Designing a minibinder against a LuxR-related transcriptional regulator

The target is a LuxR C-terminal-related transcriptional regulator from an unclassified Arthrobacter, possibly a single domain of it.

Target sequence: MGEFEKVCVHLAGHDYLTGRALHELLDVSGLIQVTGESATGQQALQQVRDEQPDIVILNAEIAGNGMAETIQDLLVVDANMKVVVLANDSSPEVMDAAHRTGAHGYFLRGAILEDLAAALRIIHRGGSIHPTSPASRDRGKYPSETDEAIRSRFKSFTGRDLQIIRGVTEGLTNTEIAGPLHLSEATVKARISRIKRHLGVTNRVQIAVQSARAGITSSPPEH

Starting design: SLSYDLEAERKFVEKVKRLSVTDPKEYEDEDYIGYEVAFPVTDASASDIDENGYVYYRIWVPK

This is the structural model for those sequences.
């Protein structure tokens, strides 16, 4: 039958020498192909609409609106696109921002660069590589999942649980959630704890993040 | 190149397993195995993440 299709990669915001090094590192792979390059986040967004790459390797210091906004905008363009951040140094602020905005990987050049093609293949298959700190270790499961896999987790929630999730996404307190649902505050707290365990998250902000990736939108109740 | 890519991915997963500081059974679900891996950092400026000169990554590998 036909050839295996290559994983298409776009390089965003890298200087000339870094871009050439990335080309050389990825060209040894038979299954990865660099299909485009851009200098700024705005150029990346314009180019990826037509190019439709599988993965964007984004310089953490990309010019324009910056890393975090560029990640968010790319994922709006194509929710199936994988975004991987490449950085020359470590900054806890930058690493945390990349994680919170939905990047599927974050690489320090000195720590993982020789394995880049293999790491990208794992990310393409739905895996992820995220920095952690000792303080956040073991707080929950945080797979780099497709939006379909995340959405599938939400299908097991009851309608009542989904109403609670929407209230959390809107920033409501447990009391504010409980009243309209005719539940006690203690019941809402217990259900939120179960929802966190099911999603593998440690805090209620991450409920909202996964809900957004699953396409669960906040809707006001109709009355 | 297909054989090279599959072997390179296998070797990377073996490296992740060897470097893991967590029990994968604590981070395994139906679709994924999770590892927490300490990578030594070759650039001294990167050591700000960990006082021992390591960067810790959570790596989720699809089954």
């Amino acid at each position: 039958m036909g050839e295996f299709e290559k994983v298409c990669v776009h390089l965003a915001g890298h200087d000339y020498l870094t871009g050439r090094a990335l080309h050389e590192l990825l060209d040894v792979s038979g299954l990865i192909q660099v299909t485009g390059e851009s200098a700024t986040g705005q150029q990346a967004l314009q180019q990826v609409r037509d190019e439709q790459p599988d993965i964007v390797i984004l310089n953490a210091e990309i010019a324009g609106n910056g890393m975090a906004e560029t990640i968010q905008d790319l994922l709006v363009v194509d929710a199936n696109m994988k975004v991987v951040v490449l950085a020359n140094d470590s900054s806890p602020e930058v690493m945390d921002a990349a994680h919170r905005t939905g990047a599927h990987g974050y690489f320090l050049r000195g720590a993982i660069l020789e394995d880049l093609a293999a790491a990208l293949r794992i990310i393409h298959r739905g895996g992820s590589i995220h920095p952690t700190s000792p303080a956040s270790r073991d707080r929950g499961k945080y797979p780099s999942e497709t939006d379909e896999a995340i959405r599938s987790r939400f299908k097991s929630f009851t309608g009542r649980d989904l109403q609670i999730i929407r209230g959390v996404t809107e920033g409501l307190t447990n009391t504010e959630i409980a009243g309209p649902l005719h539940l006690s505050e203690a019941t809402v707290k217990a259900r939120i704890s179960r929802i966190k365990r099911h999603l593998g998250v440690t805090n209620r902000v991450q409920i909202a993040v996964q809900s957004a990736r699953a396409g669960i939108t906040s809707s006001p109740p109709e009355h | 190149s297909l054989s090279y890519d599959l072997e390179a991915e296998r070797k990377f997963v073996e490296k992740v397993k060897r470097l893991s500081v967590t029990d994968p059974k604590e981070y395994e679900d139906e679709d994924y195995i999770g590892y927490e891996v300490a990578f030594p950092v070759t650039d001294a400026s990167a050591s700000d993440i960990d006082e021992n000169g390591y960067v810790y990554y959570r790596i989720w590998v699809p089954k």

The 63-residue binder sits against the target mainly through its first helix and third strand. On the helix, Phe12 packs against target Ala118, Ala119, Ile122 and Ile129, while Glu9 and Lys15 form salt bridges nearby. The strand pairs with the target through backbone hydrogen bonds, from Tyr56, Arg58 and Trp60 to target Thr132, His130 and Ser128, respectively. Below, target residues are marked as such, and all others belong to the binder.

The structures are models, so every effect on binding is computed, not measured.

1. Leu2Phe with Tyr27Gln scores level with the starting design, which remains the running best. Phe2 packs against target Phe4, as leucine does. Gln27 gains hydrogen bonds to target Thr173 and Thr175, but Asp5 and Tyr56 give up some of theirs, perhaps cancelling the gain.

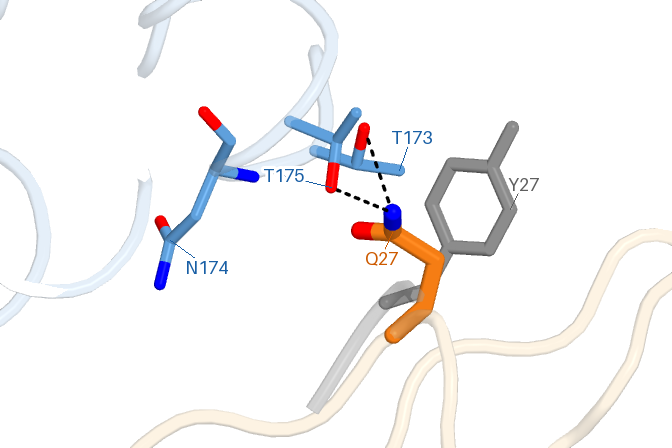
Tyr27Gln beside target Thr173, Asn174 and Thr175, with the old side chain gray, the new one orange and target residues blue. The close-ups each come from a single predicted structure, whose polar contacts are dashed; the text goes by what most predictions agree on, which may be fewer bonds.

2. Leu6Tyr with Ile59Pro is predicted to impair binding severely, and no reliable pose emerges. Leu6 only grazes target Arg121, whereas Ile59 packs against target Ile129. Proline lacks a backbone NH and fits poorly within a strand, making it the likelier cause.

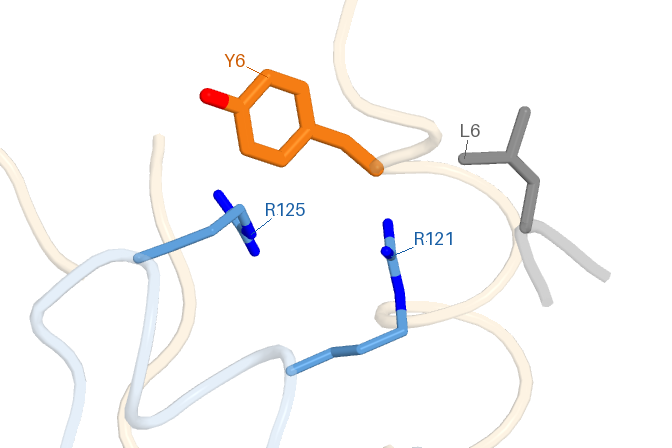
Leu6Tyr, overlaid on the earlier pose, near target Arg121 and Arg125.

3. Thr42Glu with Arg58Phe scores above the running best and replaces it. Position 42, in a loop, loses its hydrogen bond to the backbone of target Gly110. Phe58 keeps the strand pairing with target His130 and adds packing against target Arg139, plausibly a better neighbor for an aromatic ring than for another arginine. Phe39 also gains contact with target Ala111.

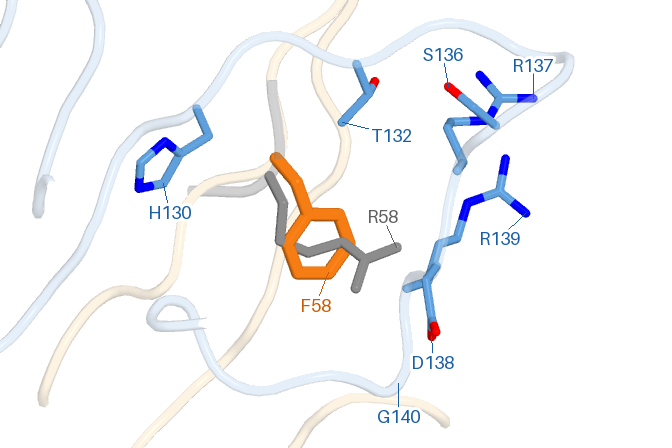
Arg58Phe near target His130, Thr132, Arg137 and Arg139.

4. Glu36Asp with Ile59Thr scores far below the running best, and the pose shifts. On the second strand, Glu36 hydrogen-bonds to target Thr132 and forms salt bridges with target Arg137 and Arg139; the shorter aspartate loses these. Thr59 still meets target Ile129 but offers it less hydrophobic surface.

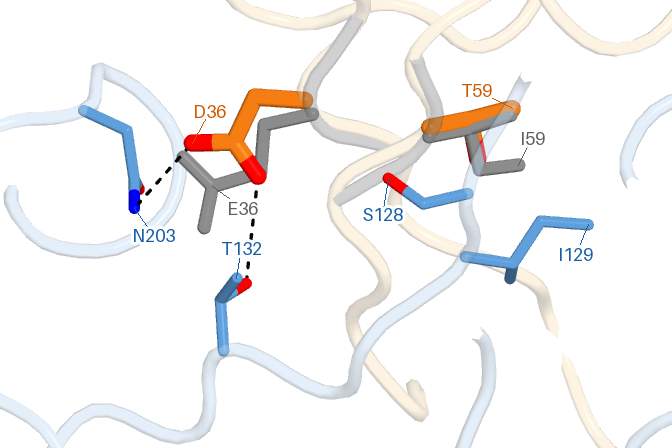
Glu36Asp and Ile59Thr with target Ser128, Ile129, Thr132 and Asn203.

5. Ile59Tyr with Pro62Ser is expected to hurt greatly, leaving the binder without a dependable placement. Tyrosine may be too bulky for the spot against target Ile129. Serine removes the ring that rests on target Arg125, Gly126 and Gly127, so either mutation could contribute.

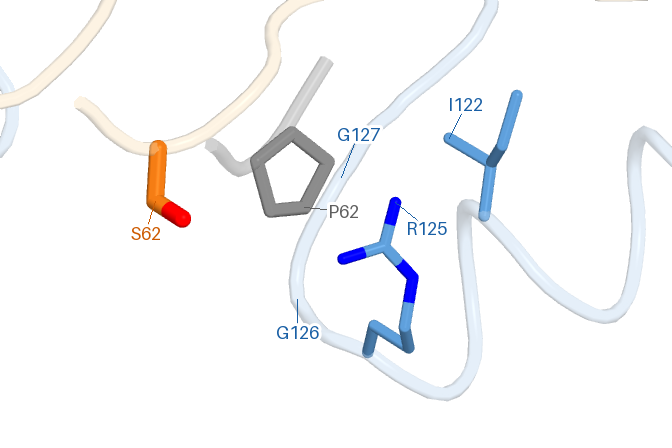
Pro62Ser, overlaid on the earlier pose, near target Ile122, Arg125, Gly126 and Gly127.

6. Leu6Ala with Lys15Thr leaves predicted binding about the same and is not kept. Ala6 makes no lasting contact. Thr15 trades the lysine's salt bridges to target Glu114 and Asp115 for simple packing on target Glu114. Those bridges appear dispensable, although new contacts in the shifted pose may compensate.

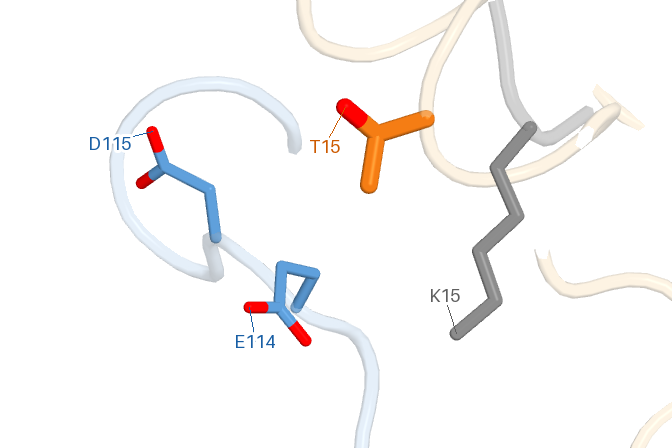
Lys15Thr beside target Glu114 and Asp115.

7. Glu36Met with Val61Tyr scores about even, so the running best stands. Methionine surrenders the polar contacts of Glu36, while Tyr61 packs against target Ile122, which valine scarcely reaches. Glu28 and Asp29 gain salt bridges to target Lys189 and Lys196. Glu36 thus seems replaceable, at least alongside these gains.

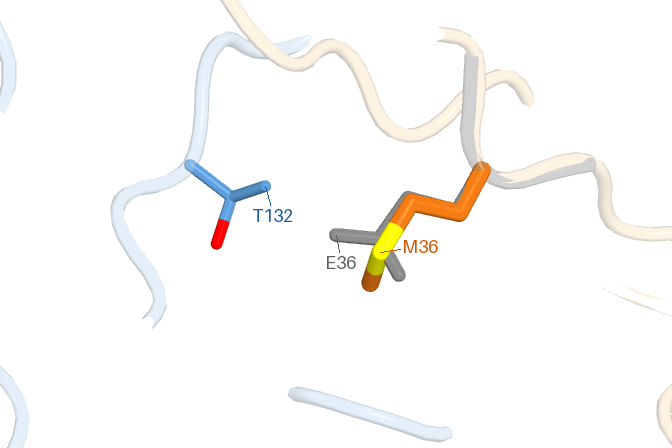
Glu36Met near target Thr132.

8. Tyr57Val with Trp60Leu is predicted to impair binding. Tyr57 lies across target Ile129, His130 and Pro131 and hydrogen-bonds to the backbone of target Leu108. In the shifted pose, valine loses that bond and the contact with target Ile129. Leu60 preserves its strand pairing, which points suspicion toward position 57.

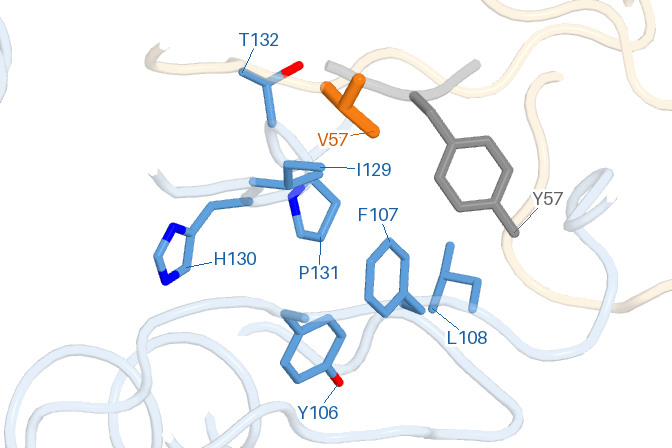
Tyr57Val among target Leu108, Ile129, His130 and Pro131.

9. Glu26Thr with Phe58Arg roughly matches the running best without displacing it. Position 26, on the first strand, has no lasting contact either way. The restored arginine keeps the pairing with target His130 and, as the pose moves, exchanges packing on target Arg139 for contacts with target Thr132 and Gly171. Phenylalanine therefore cannot confidently be credited with the gain in variant 3.

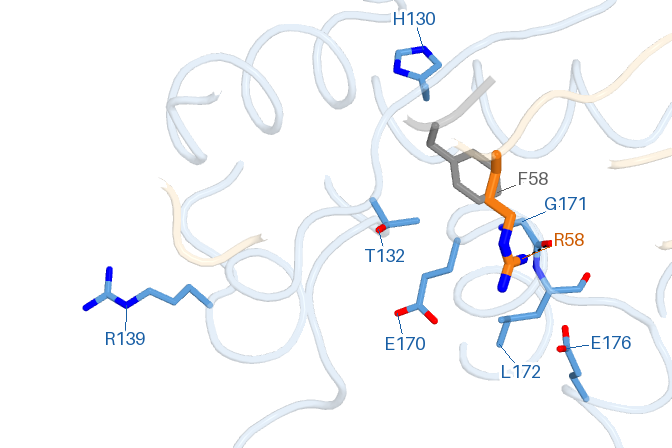
Phe58Arg near target His130, Thr132, Arg139 and Gly171.

10. Val41Ala with Asp48Gly is expected to make little difference and is set aside. Both loop positions only brush the target, before and after, so shortening them probably costs little. The pose shifts, bringing Asp5 into a salt bridge with target Arg121 but pulling Leu2 off target Phe4.

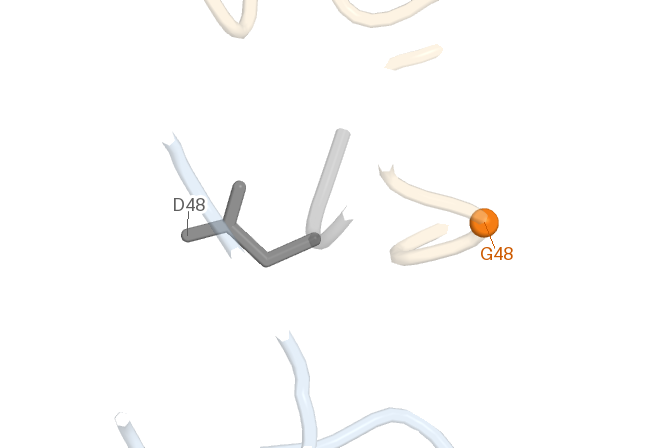
Asp48Gly, with no target residue close enough to be drawn.

11. Leu6Ile with Glu26Asn scores on a par with the running best, which stays. The pose moves, but neither new side chain holds a contact with the target, consistent with both positions lying outside the core interface.

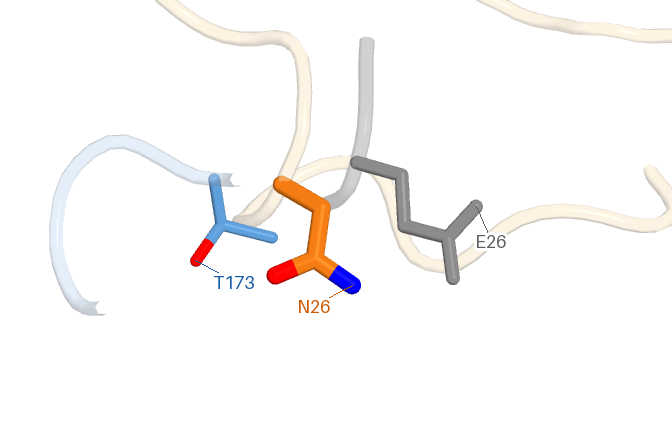
Glu26Asn near target Thr173.

12. Glu36Tyr with Tyr56Lys scores below the running best. Tyr36 loses the glutamate's polar contacts, and Lys56 retains the backbone bond to target Thr132. Since Met36 is tolerated in variant 7, lost salt bridges are an incomplete explanation. The bulky ring, or added positive charge near the target's arginines, may matter.

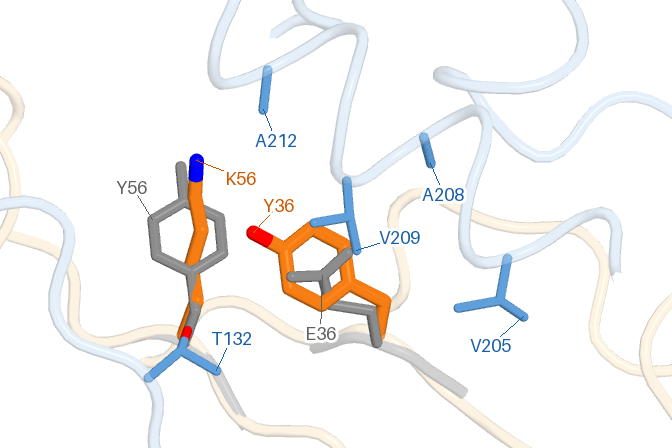
Glu36Tyr and Tyr56Lys with target Thr132, Val205, Ala208, Val209 and Ala212.

13. Glu36Asp with Pro62Gln is expected to hurt, and it shifts the pose. Aspartate again falls short of the target's arginines. Gln62 hydrogen-bonds to target Arg125 but no longer covers target Gly126 and Gly127. The decline is milder than in variant 4, which shares Asp36, suggesting that Thr59 is more damaging than Gln62.

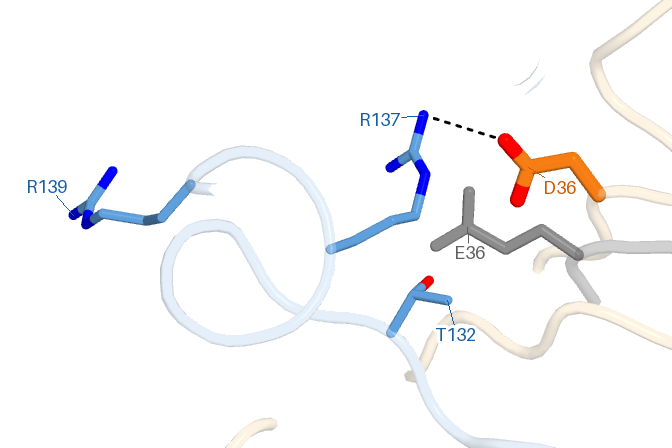
Glu36Asp near target Thr132, Arg137 and Arg139.

14. Ala8Ile with Asp48Gln is predicted to improve binding and becomes the running best. On the helix, Ala8 hardly reaches target Ala118, whereas isoleucine packs against both it and target Leu31, extending the hydrophobic patch around Phe12. The longer, neutral Gln48 settles on target Ser90. The pose adjusts, and Asp5 forms a salt bridge with target Arg121. Either mutation may supply the benefit.

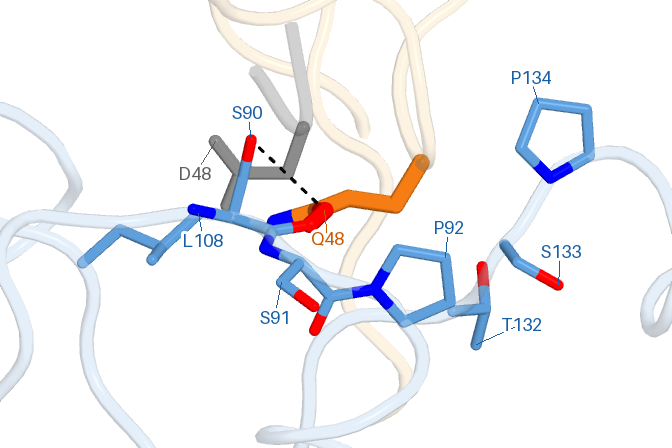
Asp48Gln near target Ser90, Ser91, Pro92 and Leu108.

15. Ser1Asn with Tyr57Met scores below the new running best, with a shifted pose. Asn1 loses a backbone hydrogen bond to target Glu3. Met57 keeps target His130 and Pro131 but loses target Phe107, Ala111 and Ile129, along with the bond to target Leu108. A flexible hydrophobic chain appears a poor substitute for the ring and hydroxyl.

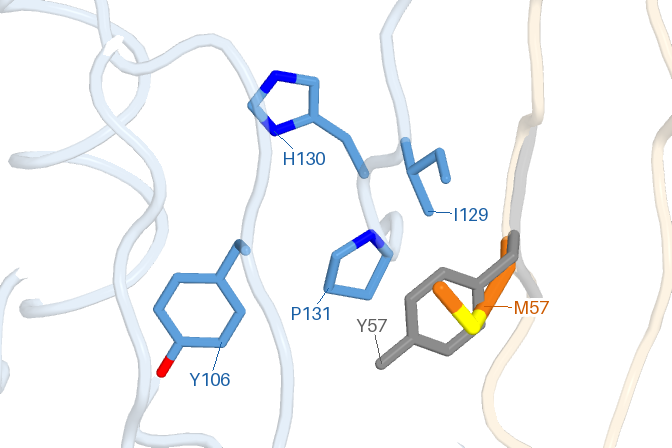
Tyr57Met beside target Tyr106, Ile129, His130 and Pro131.

16. Glu36Tyr with Lys63Asp is predicted to impair binding sharply. Glu36 now only skims the target, and tyrosine packs on target Thr132 in its place. The terminal residue loses a faint contact with target Arg125. The pose moves and Pro62 loses its backbone bond to that arginine, but these changes do not readily explain so large a drop.

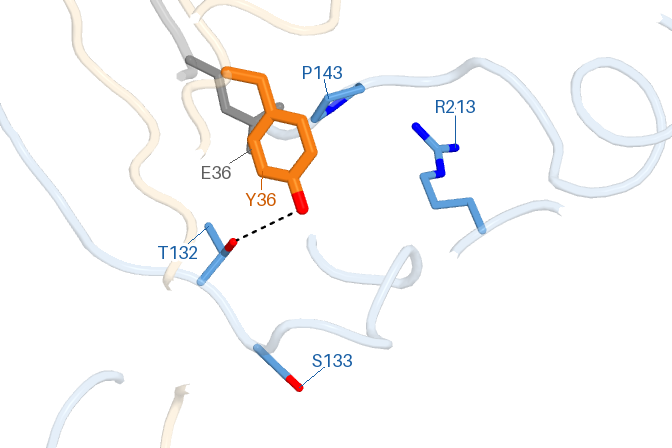
Glu36Tyr near target Thr132, Ser133, Pro143 and Arg213.

17. Leu6Glu with Tyr57Asn is expected to hurt. Glu6 holds no contact, and in the shifted pose Asn57 keeps only target Pro131 among the tyrosine's partners. Because position 6 accepts alanine and isoleucine, the small polar side chain at position 57 is the more probable cause.

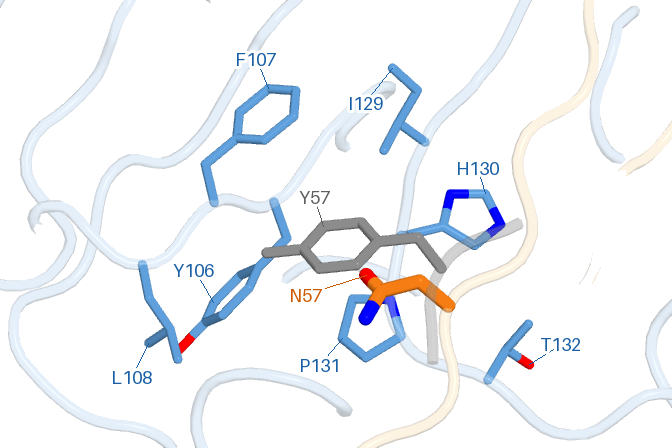
Tyr57Asn among target Phe107, Leu108, Ile129, His130 and Pro131.

18. Glu9Ala with Asp31Glu scores above the running best and takes its place. Ala9 gives up the salt bridge to target Arg125 but still packs against target Ile122, and alanine suits a helix. In its loop, Asp31 has no lasting contact, while the longer glutamate reaches target Arg204. Neighboring Tyr32 gains packing on target Asn203. The mutations' separate contributions are unresolved.

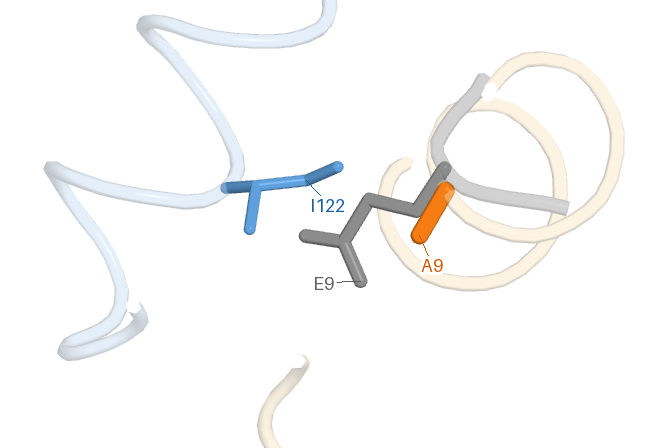
Glu9Ala beside target Ile122.

Variant 18 is the best design overall. It carries Ala8Ile, Glu9Ala, Asp31Glu, Thr42Glu, Asp48Gln and Arg58Phe, scores far above the starting design, and has a confidently modeled interface.

Final design: SLSYDLEIARKFVEKVKRLSVTDPKEYEDEEYIGYEVAFPVEDASASQIDENGYVYYFIWVPK

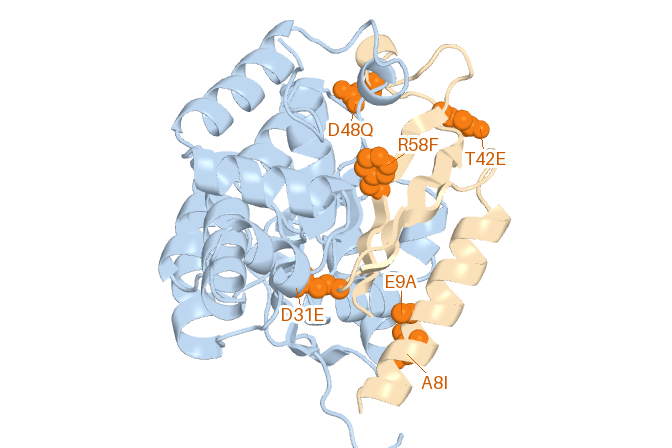
The final complex, with the target pale blue, the binder pale orange and side chains that differ from the start as orange spheres.

For this target, the predictions favor a strand paired with target Ser128, His130 and Thr132 through binder positions 60, 58 and 56. Between them, position 57 favors tyrosine, for its broad packing and its bond to target Leu108, and position 59 favors isoleucine against target Ile129. Proline at 62 covers the target's adjoining turn. The helix is best served by hydrophobic side chains, with Ile8, Ala9 and Phe12 spanning target Leu31, Ala118 and Ile122. At the edges, the favored design has acidic residues at 5, 30, 31 and 36 facing the target's arginines, and glutamine at 48 against target Ser90 to Pro92.

Position 26 and, for alanine or isoleucine, position 6 appear permissive, and the salt bridges from 9 and 15 seem optional. The predictions argue against replacing Tyr57, Ile59 or Pro62, and against aspartate or tyrosine at 36. Because every variant pairs mutations, these preferences remain inferences, firmest where different substitutions at one position point the same way.